Biochemist: The target is a bacterial SPOR domain-containing protein: MPDTSKIINGKKFMWDFVIYESKKEAQDLMQKFKDDGFEVELIEEENKYLLYTRRVVTEIVVEGEAPV

The starting antibody Fv, numbered sequentially along each chain, is: VH: EVKLVESGEGLVKPGGSLKLSCAASGFTFSSYFMSWVRQTPEKRLDWVAYISAGSHLMYYADTVKGRFTISRDNARNTLYLQMSSLKSEDTAMYYCTRGPLDDDDEFMDVWGTGTTVTVSS VL: DIVMTQSQKFMSTSVGDRVSVTCKASQNVYGYLAWYQQKSGQSPKVVIYSGRIRYSGVPDRFTGSGSGTDFTLTISNVQSEDLAEYFCHQNFSPLWTFGGGTKLEIK

Co-folded model of the target and the binder:
Amino acid sequence: MPDTSKIINGKKFMWDFVIYESKKEAQDLMQKFKDDGFEVELIEEENKYLLYTRRVVTEIVVEGEAPV
Amino acid sequence: EVKLVESGEGLVKPGGSLKLSCAASGFTFSSYFMSWVRQTPEKRLDWVAYISAGSHLMYYADTVKGRFTISRDNARNTLYLQMSSLKSEDTAMYYCTRGPLDDDDEFMDVWGTGTTVTVSS
Amino acid sequence: DIVMTQSQKFMSTSVGDRVSVTCKASQNVYGYLAWYQQKSGQSPKVVIYSGRIRYSGVPDRFTGSGSGTDFTLTISNVQSEDLAEYFCHQNFSPLWTFGGGTKLEIK
Repeated sequence: MPDTSKIINGKKFMWDFVIYESKKEAQDLMQKFKDDGFEVELIEEENKYLLYTRRVVTEIVVEGEAPV
Repeated sequence: EVKLVESGEGLVKPGGSLKLSCAASGFTFSSYFMSWVRQTPEKRLDWVAYISAGSHLMYYADTVKGRFTISRDNARNTLYLQMSSLKSEDTAMYYCTRGPLDDDDEFMDVWGTGTTVTVSS
Repeated sequence: DIVMTQSQKFMSTSVGDRVSVTCKASQNVYGYLAWYQQKSGQSPKVVIYSGRIRYSGVPDRFTGSGSGTDFTLTISNVQSEDLAEYFCHQNFSPLWTFGGGTKLEIK
């Protein structure tokens, strides 16, 4: 069973719980995640493909009033 | 003021269904991941389910997979838990919880007051 | 699944004392660990996250330490309002797990 989380480049990435048999399918889903604001790493293991995702918030949090 | 208020409490028989809601206010709901955590009568905390801000990722504890569905309506600032095939082991106080803005550290910084689910013959 | 173990279910102390609550993970969770305080009749509240960072408004007598598998919540100069149950929580895995809790009693 794949690791449910990995540290990649010093950051926590979480498995989406899907084992992809096709690289094309994995790449399509990877792009969809990226379009929705995720960092995504594609890992190939034994002719199978895994997606590890991390949501990135790009705004700076400032003390005081809550951000929109 | 940041608030989470759960509703949908009930007494149901085994095999029954129940839907919980959590009304959020005082923050930008659509920016936060949300979760359900339950506390058993023995006071043990069991995580139930987690949903990302855009609903692209949903995770479930093994004990509820296939029976529970977490969802959210960002336009209505509401988190849901649809429960089916309920078992006596599902008896607990159910809390709605908010995580921080990103997923580097997913602690729960806001907890609701809880709503009770009792599954009994 | 990552099992979180709090070996002490109950601890008793006095106002002004120093107490340490321990938590052990069955595998490396790095620093992805939070501590929650639950007072009787209330919802849990986070006190420490990332293993050692105090949540906003938490008194500095609460300290988190450790990394990897062994974590400690230390309360120095214990106050009567610290009477609560304390839970550790790993969030390294998306399959979150909690320790069994440690009830702190104040004499």

Structural biologist: All structures and binding effects here are computed rather than measured.

Biochemist: The first candidate is VH T28V+Y50I+D102P. VH Thr28 hydrogen-bonds to the target backbone at Pro67 and Val68, VH Tyr50 grazes target Met14, and VH Asp102 brushes target Arg55 and Val57. How would you describe the impact on binding?

Structural biologist: Negative, the predictions suggest. No reliable pose emerges, and the blame can't be assigned to any one substitution.

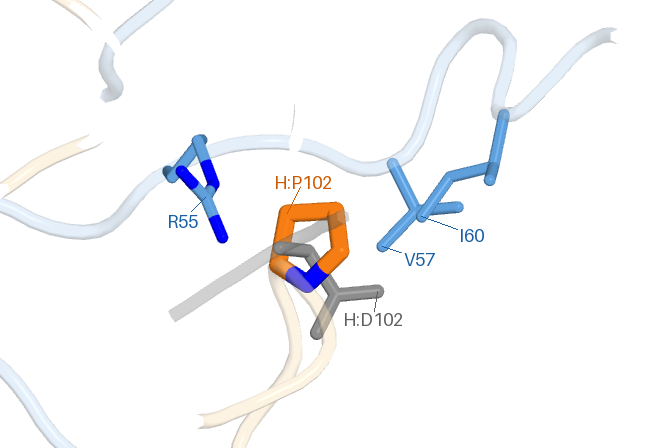
VH D102P, with the old side chain gray, the new one orange, and target Arg55, Val57 and Ile60 blue. Dashes in these pictures mark polar contacts in a single prediction; the text goes by what most predictions agree on, which may be fewer bonds.

Biochemist: VH Leu101, in CDR-H3, rests against target Val57. If L101N were built, would it beat the reference, our best design so far?

Structural biologist: Probably not; it's predicted to fall short. Its placement is uncertain, but a polar amide may suit valine poorly.

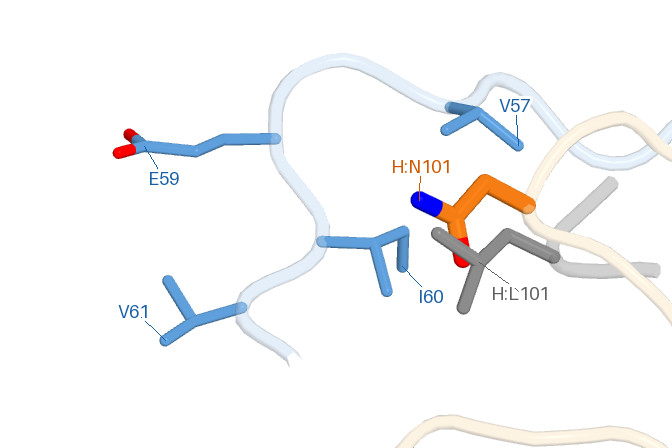
VH L101N near target Val57, Ile60 and Val61.

Biochemist: VH Tyr59, in CDR-H2, lies against target Phe17 and hydrogen-bonds to the backbone of target Trp15. What's the likely effect of Y59N?

Structural biologist: A predicted loss in binding, with no dependable pose. Asparagine is probably too short to make both contacts.

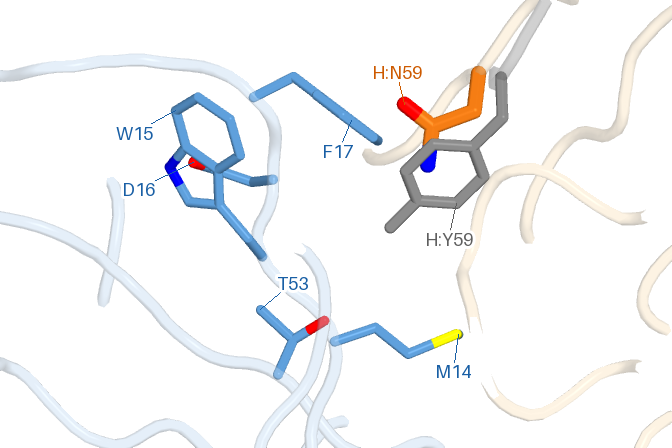
VH Y59N near target Trp15 and Phe17.

Biochemist: VL Tyr32, in CDR-L1, leans on target Lys12. How does Y32V fare against the reference?

Structural biologist: Worse, in the models. The pose is unresolved, though valine plausibly covers less of lysine's long hydrocarbon stem than a ring does.

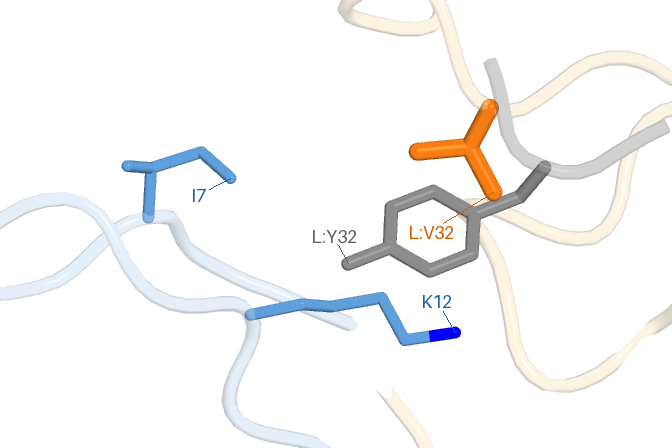
VL Y32V near target Ile7 and Lys12.

Biochemist: Nearby, VL Tyr30 touches target Ile7. What impact would Y30F have?

Structural biologist: A negative one is expected. Only a hydroxyl goes, and without a trustworthy pose, the contacts don't explain why.

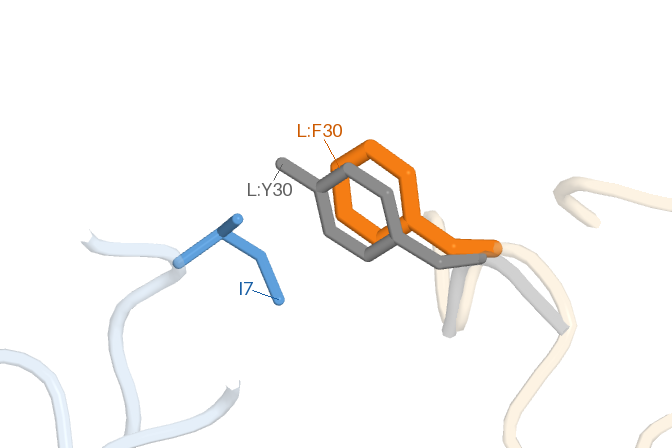
VL Y30F laid onto the reference pose, beside target Ile7.

Biochemist: Next is VH L101I + VH D104I + VL F92I. The leucine meets target Val57, the aspartate salt-bridges target Arg54, and the phenylalanine contacts target Ser5, Ile7 and Lys12. Would this beat the reference?

Structural biologist: Probably not; it's modelled as weaker, with no settled pose. Isoleucine can't form the salt bridge, but any of these substitutions could be responsible.

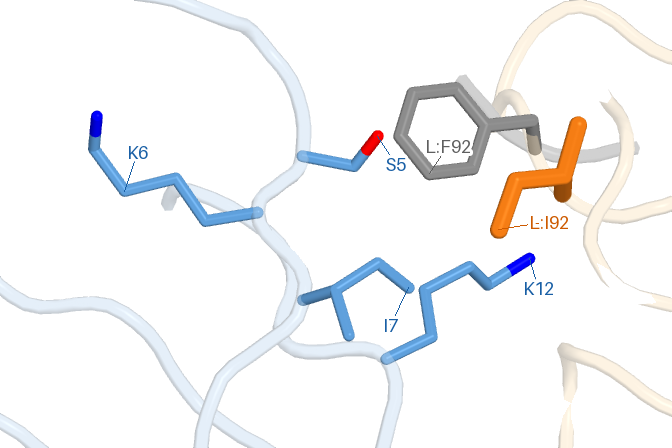
VL F92I near target Ser5, Ile7 and Lys12.

Biochemist: VL Pro94, in CDR-L3, nestles against target Thr4, Met14 and Phe17. What's likely with P94S?

Structural biologist: A computed loss in binding. The new contacts are uncertain, but serine may sacrifice both nonpolar surface and loop rigidity.

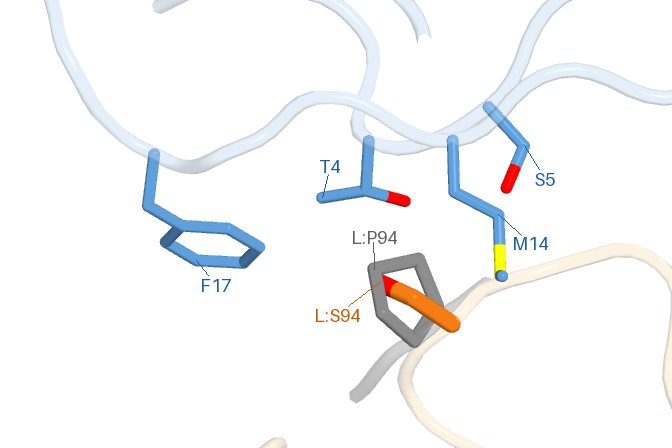
VL P94S near target Thr4, Met14 and Phe17.

Biochemist: VH Ser52, in CDR-H2, sits against target Phe38. Briefly, how does S52E fare?

Structural biologist: Worse, by prediction, and it can't be placed reliably. A longer, charged side chain probably fits badly beside that ring.

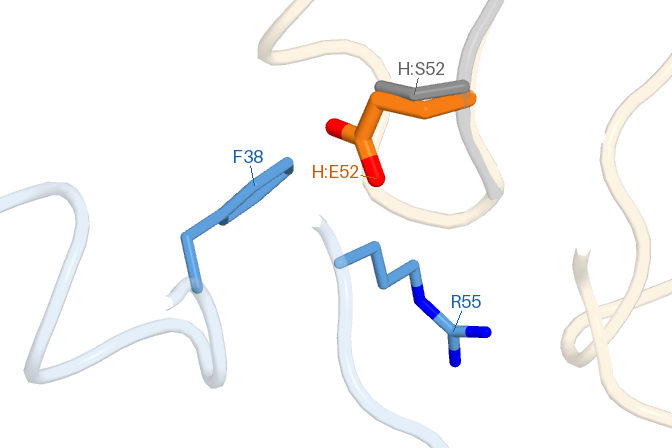
VH S52E laid onto the reference pose, beside target Phe38 and Arg55.

Biochemist: VH His56 touches target Asp36 and hydrogen-bonds to it. How would you describe the impact of H56E?

Structural biologist: Negative, as modelled. The pose is undetermined, but glutamate would presumably repel the aspartate rather than donate a hydrogen bond.

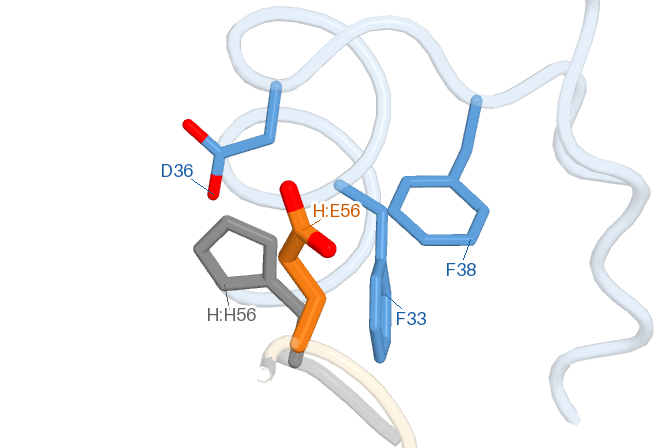
VH H56E laid onto the reference pose, beside target Phe33, Asp36 and Phe38.

Biochemist: Back to VH Tyr59, the partner of target Trp15 and Phe17. Would Y59R beat the reference?

Structural biologist: It's expected to fall short, with no convincing pose. Arginine has length and hydrogen-bond donors, so the aromatic ring may be what both replacements lack.

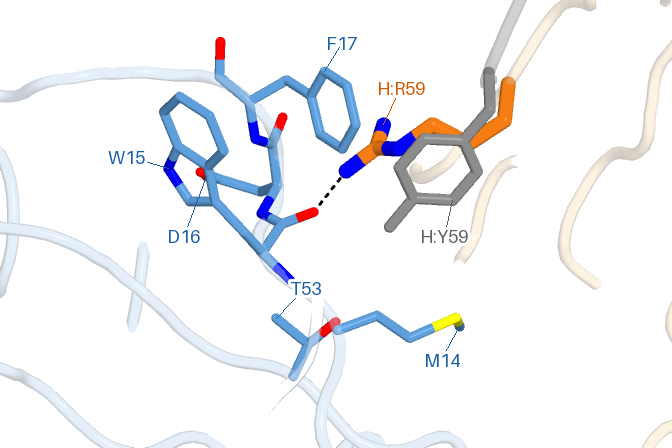
VH Y59R near target Trp15 and Phe17.

Biochemist: VH Ala53, in CDR-H2, has no consistent target contact. What's the likely effect of A53Y?

Structural biologist: No real change in predicted binding, so the starting design remains the reference. Tyrosine reaches target Arg55, apparently to little benefit.

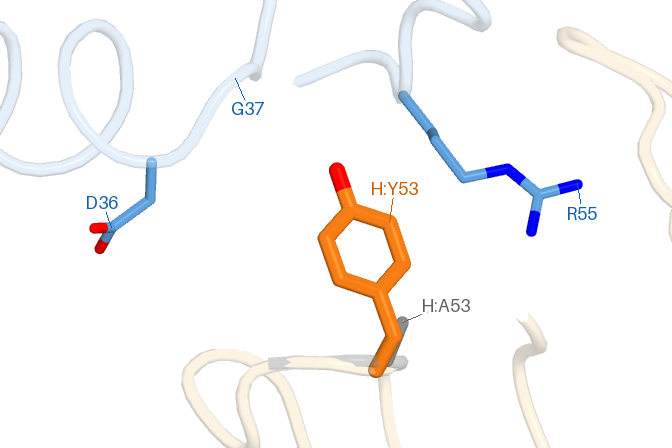
VH A53Y near target Asp36, Gly37 and Arg55.

Biochemist: And how does VH A53K fare, replacing that same unengaged alanine?

Structural biologist: Far better in the predictions; it becomes the reference. Lysine only grazes target Asp36 and Gly37, but VH Phe33 now meets target Phe38, and VH His56 adds contact with target Lys32 and a backbone hydrogen bond to target Asp36. VH Glu106 loses its salt bridge to target Lys12. Positive charge near the aspartate may help seat the loop.

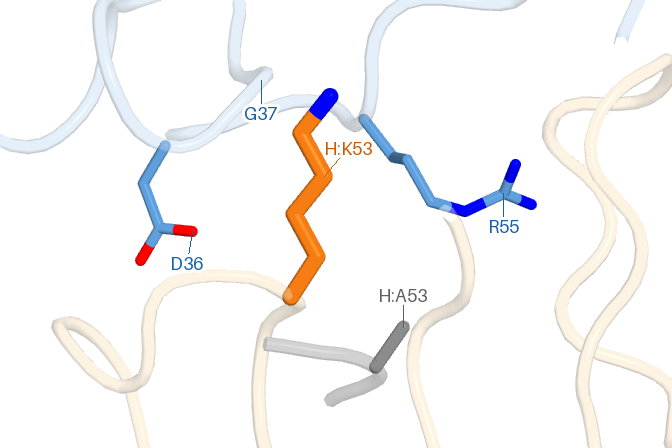
VH A53K near target Asp36, Gly37 and Arg55.

Biochemist: Consider VH Y32W + VH L101Y + VL Y32F. In this reference, VH Tyr32 has no stable contact, VH Leu101 shares a backbone hydrogen bond with target Thr58, and VL Tyr32 touches target Lys12 and bonds to its backbone. What's the impact?

Structural biologist: Strongly negative, as computed. VH Trp32 stays unengaged, VH Tyr101 meets target Val61 instead, and VL Phe32 keeps only the packing. VH Pro100 trades its backbone bond to target Arg55 for packing, and VH Tyr59 stops resting on target Trp15. CDR-H3 may be displaced, but no single cause is isolated.

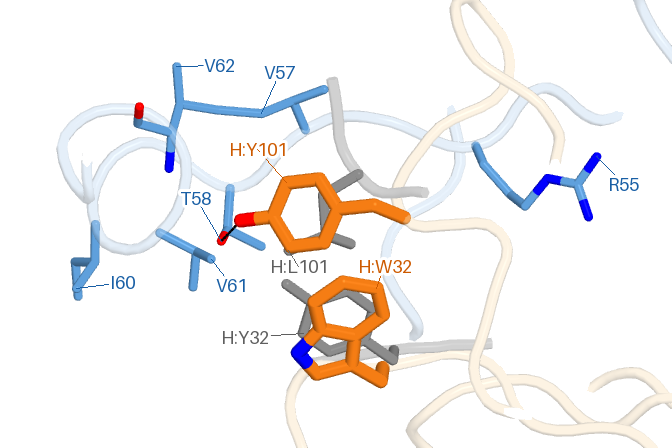
VH L101Y+Y32W near target Arg55, Thr58 and Val61.

Biochemist: VL Gly31, in CDR-L1, makes no lasting contact. If built, would G31K beat the reference?

Structural biologist: Probably not; they're predicted to be even, so it isn't kept. Lysine finds no partner, while VL Tyr32 loses its hydrogen bond to target Lys12 and VL Leu95 its contact with target Phe17.

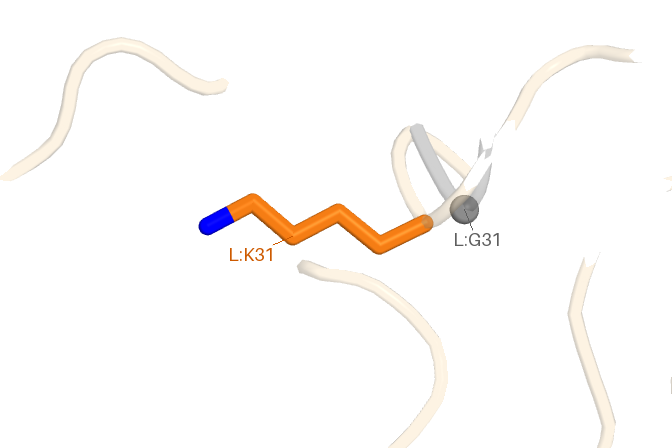
VL G31K, with no target residue close enough to draw.

Biochemist: The backbone of VH Gly54 hydrogen-bonds to target Asp36. What's likely with G54K?

Structural biologist: A predicted gain in binding, making this the reference. Lysine keeps that bond, lies against the aspartate and hydrogen-bonds to the backbone of target Asp35. VH Lys53 adds a backbone bond to target Asp36. This acidic stretch of helix seems to welcome positive charge.

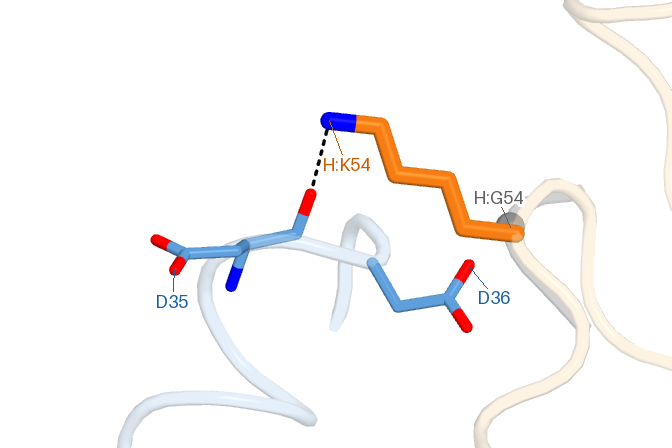
VH G54K near target Asp35 and Asp36.

Biochemist: Now VH D105S + VL G31K + VL Y32F. The aspartate's backbone bonds to target Arg55, the glycine is unengaged, and the tyrosine touches and hydrogen-bonds to target Lys12. How does this candidate fare?

Structural biologist: Better, as modelled, and all three carry forward. VH Ser105 keeps the backbone bond, VL Lys31 remains free, and VL Phe32 retains only the packing. VL Pro94 swaps packing against target Thr4 for a backbone hydrogen bond. These contacts don't clearly explain the gain, and no substitution earns individual credit.

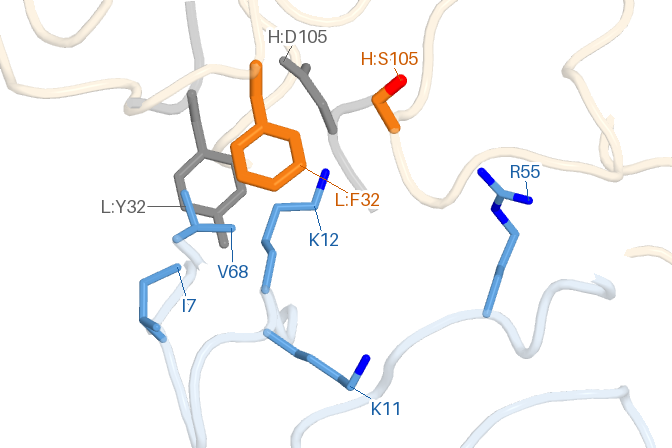
VL Y32F + VH D105S near target Ile7, Lys12 and Arg55.

Biochemist: VH Phe33, in CDR-H1, now lies against target Arg55. How would you describe the impact of F33H?

Structural biologist: Strongly negative, by prediction. The pose shifts, leaving histidine skimming target Val57 and Glu59. VH Asp103 and VH Ser105 lose their backbone bonds to target Arg55, as does VL Pro94 to target Thr4. The larger, nonpolar ring may hold that arginine in place for CDR-H3.

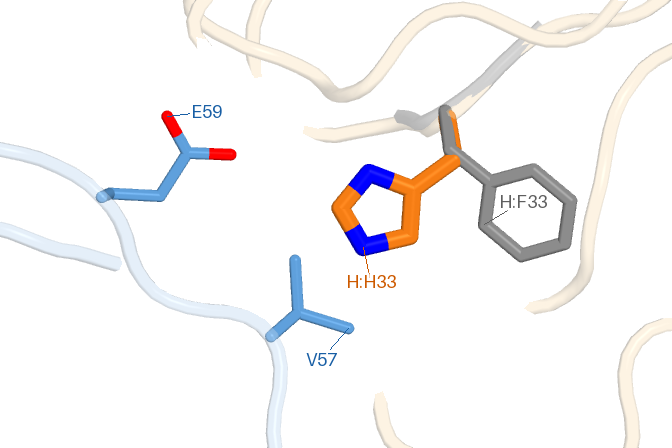
VH F33H near target Val57 and Glu59, with the old binder laid onto the new pose.

Biochemist: Would VH F33Y, altering the same ring on target Arg55, beat the reference?

Structural biologist: Probably not; it's predicted to bind less well. Tyrosine keeps that contact, touches target Phe38 and hydrogen-bonds to the target backbone at Asp36 and Gly37. Burying a polar group here may cost more than those bonds repay.

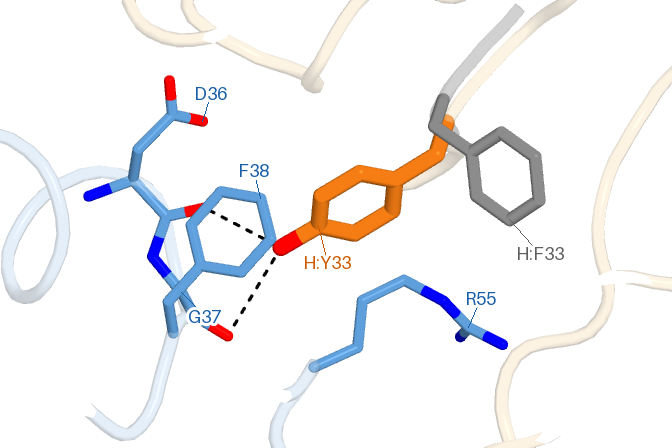
VH F33Y near target Asp36, Gly37, Phe38 and Arg55.

Biochemist: Which design is best overall?

Structural biologist: The one with VH A53K+G54K+D105S and VL G31K+Y32F, predicted to bind far better than the start: VH: EVKLVESGEGLVKPGGSLKLSCAASGFTFSSYFMSWVRQTPEKRLDWVAYISKKSHLMYYADTVKGRFTISRDNARNTLYLQMSSLKSEDTAMYYCTRGPLDDDSEFMDVWGTGTTVTVSS VL: DIVMTQSQKFMSTSVGDRVSVTCKASQNVYKFLAWYQQKSGQSPKVVIYSGRIRYSGVPDRFTGSGSGTDFTLTISNVQSEDLAEYFCHQNFSPLWTFGGGTKLEIK

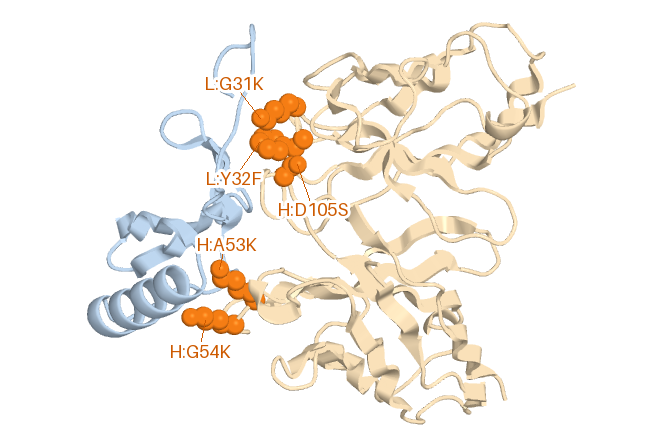
The final complex, with the target pale blue, the binder pale orange and side chains that differ from the start as orange spheres.

Biochemist: What does this target want from a binder?

Structural biologist: The predictions favor lysines at VH 53 and 54, beside target Asp35 and Asp36, flanked by small VH Ser52 and hydrogen-bonding VH His56. They favor rings elsewhere: VH Phe33 on target Arg55, VH Tyr59 and VL Pro94 on target Met14 and Phe17, VL Tyr30 on target Ile7, and an aromatic at VL 32 on target Lys12. VL Phe92, the CDR-H3 backbone, and salt bridges from VH Asp104 and VH Glu106 also carry the modelled interface, though their separate contributions are untested.

The predictions argue against glutamate at VH 52 or 56, polar rings at VH 33, and trading VH Tyr59, VH Leu101 or VL Pro94 for small polar residues.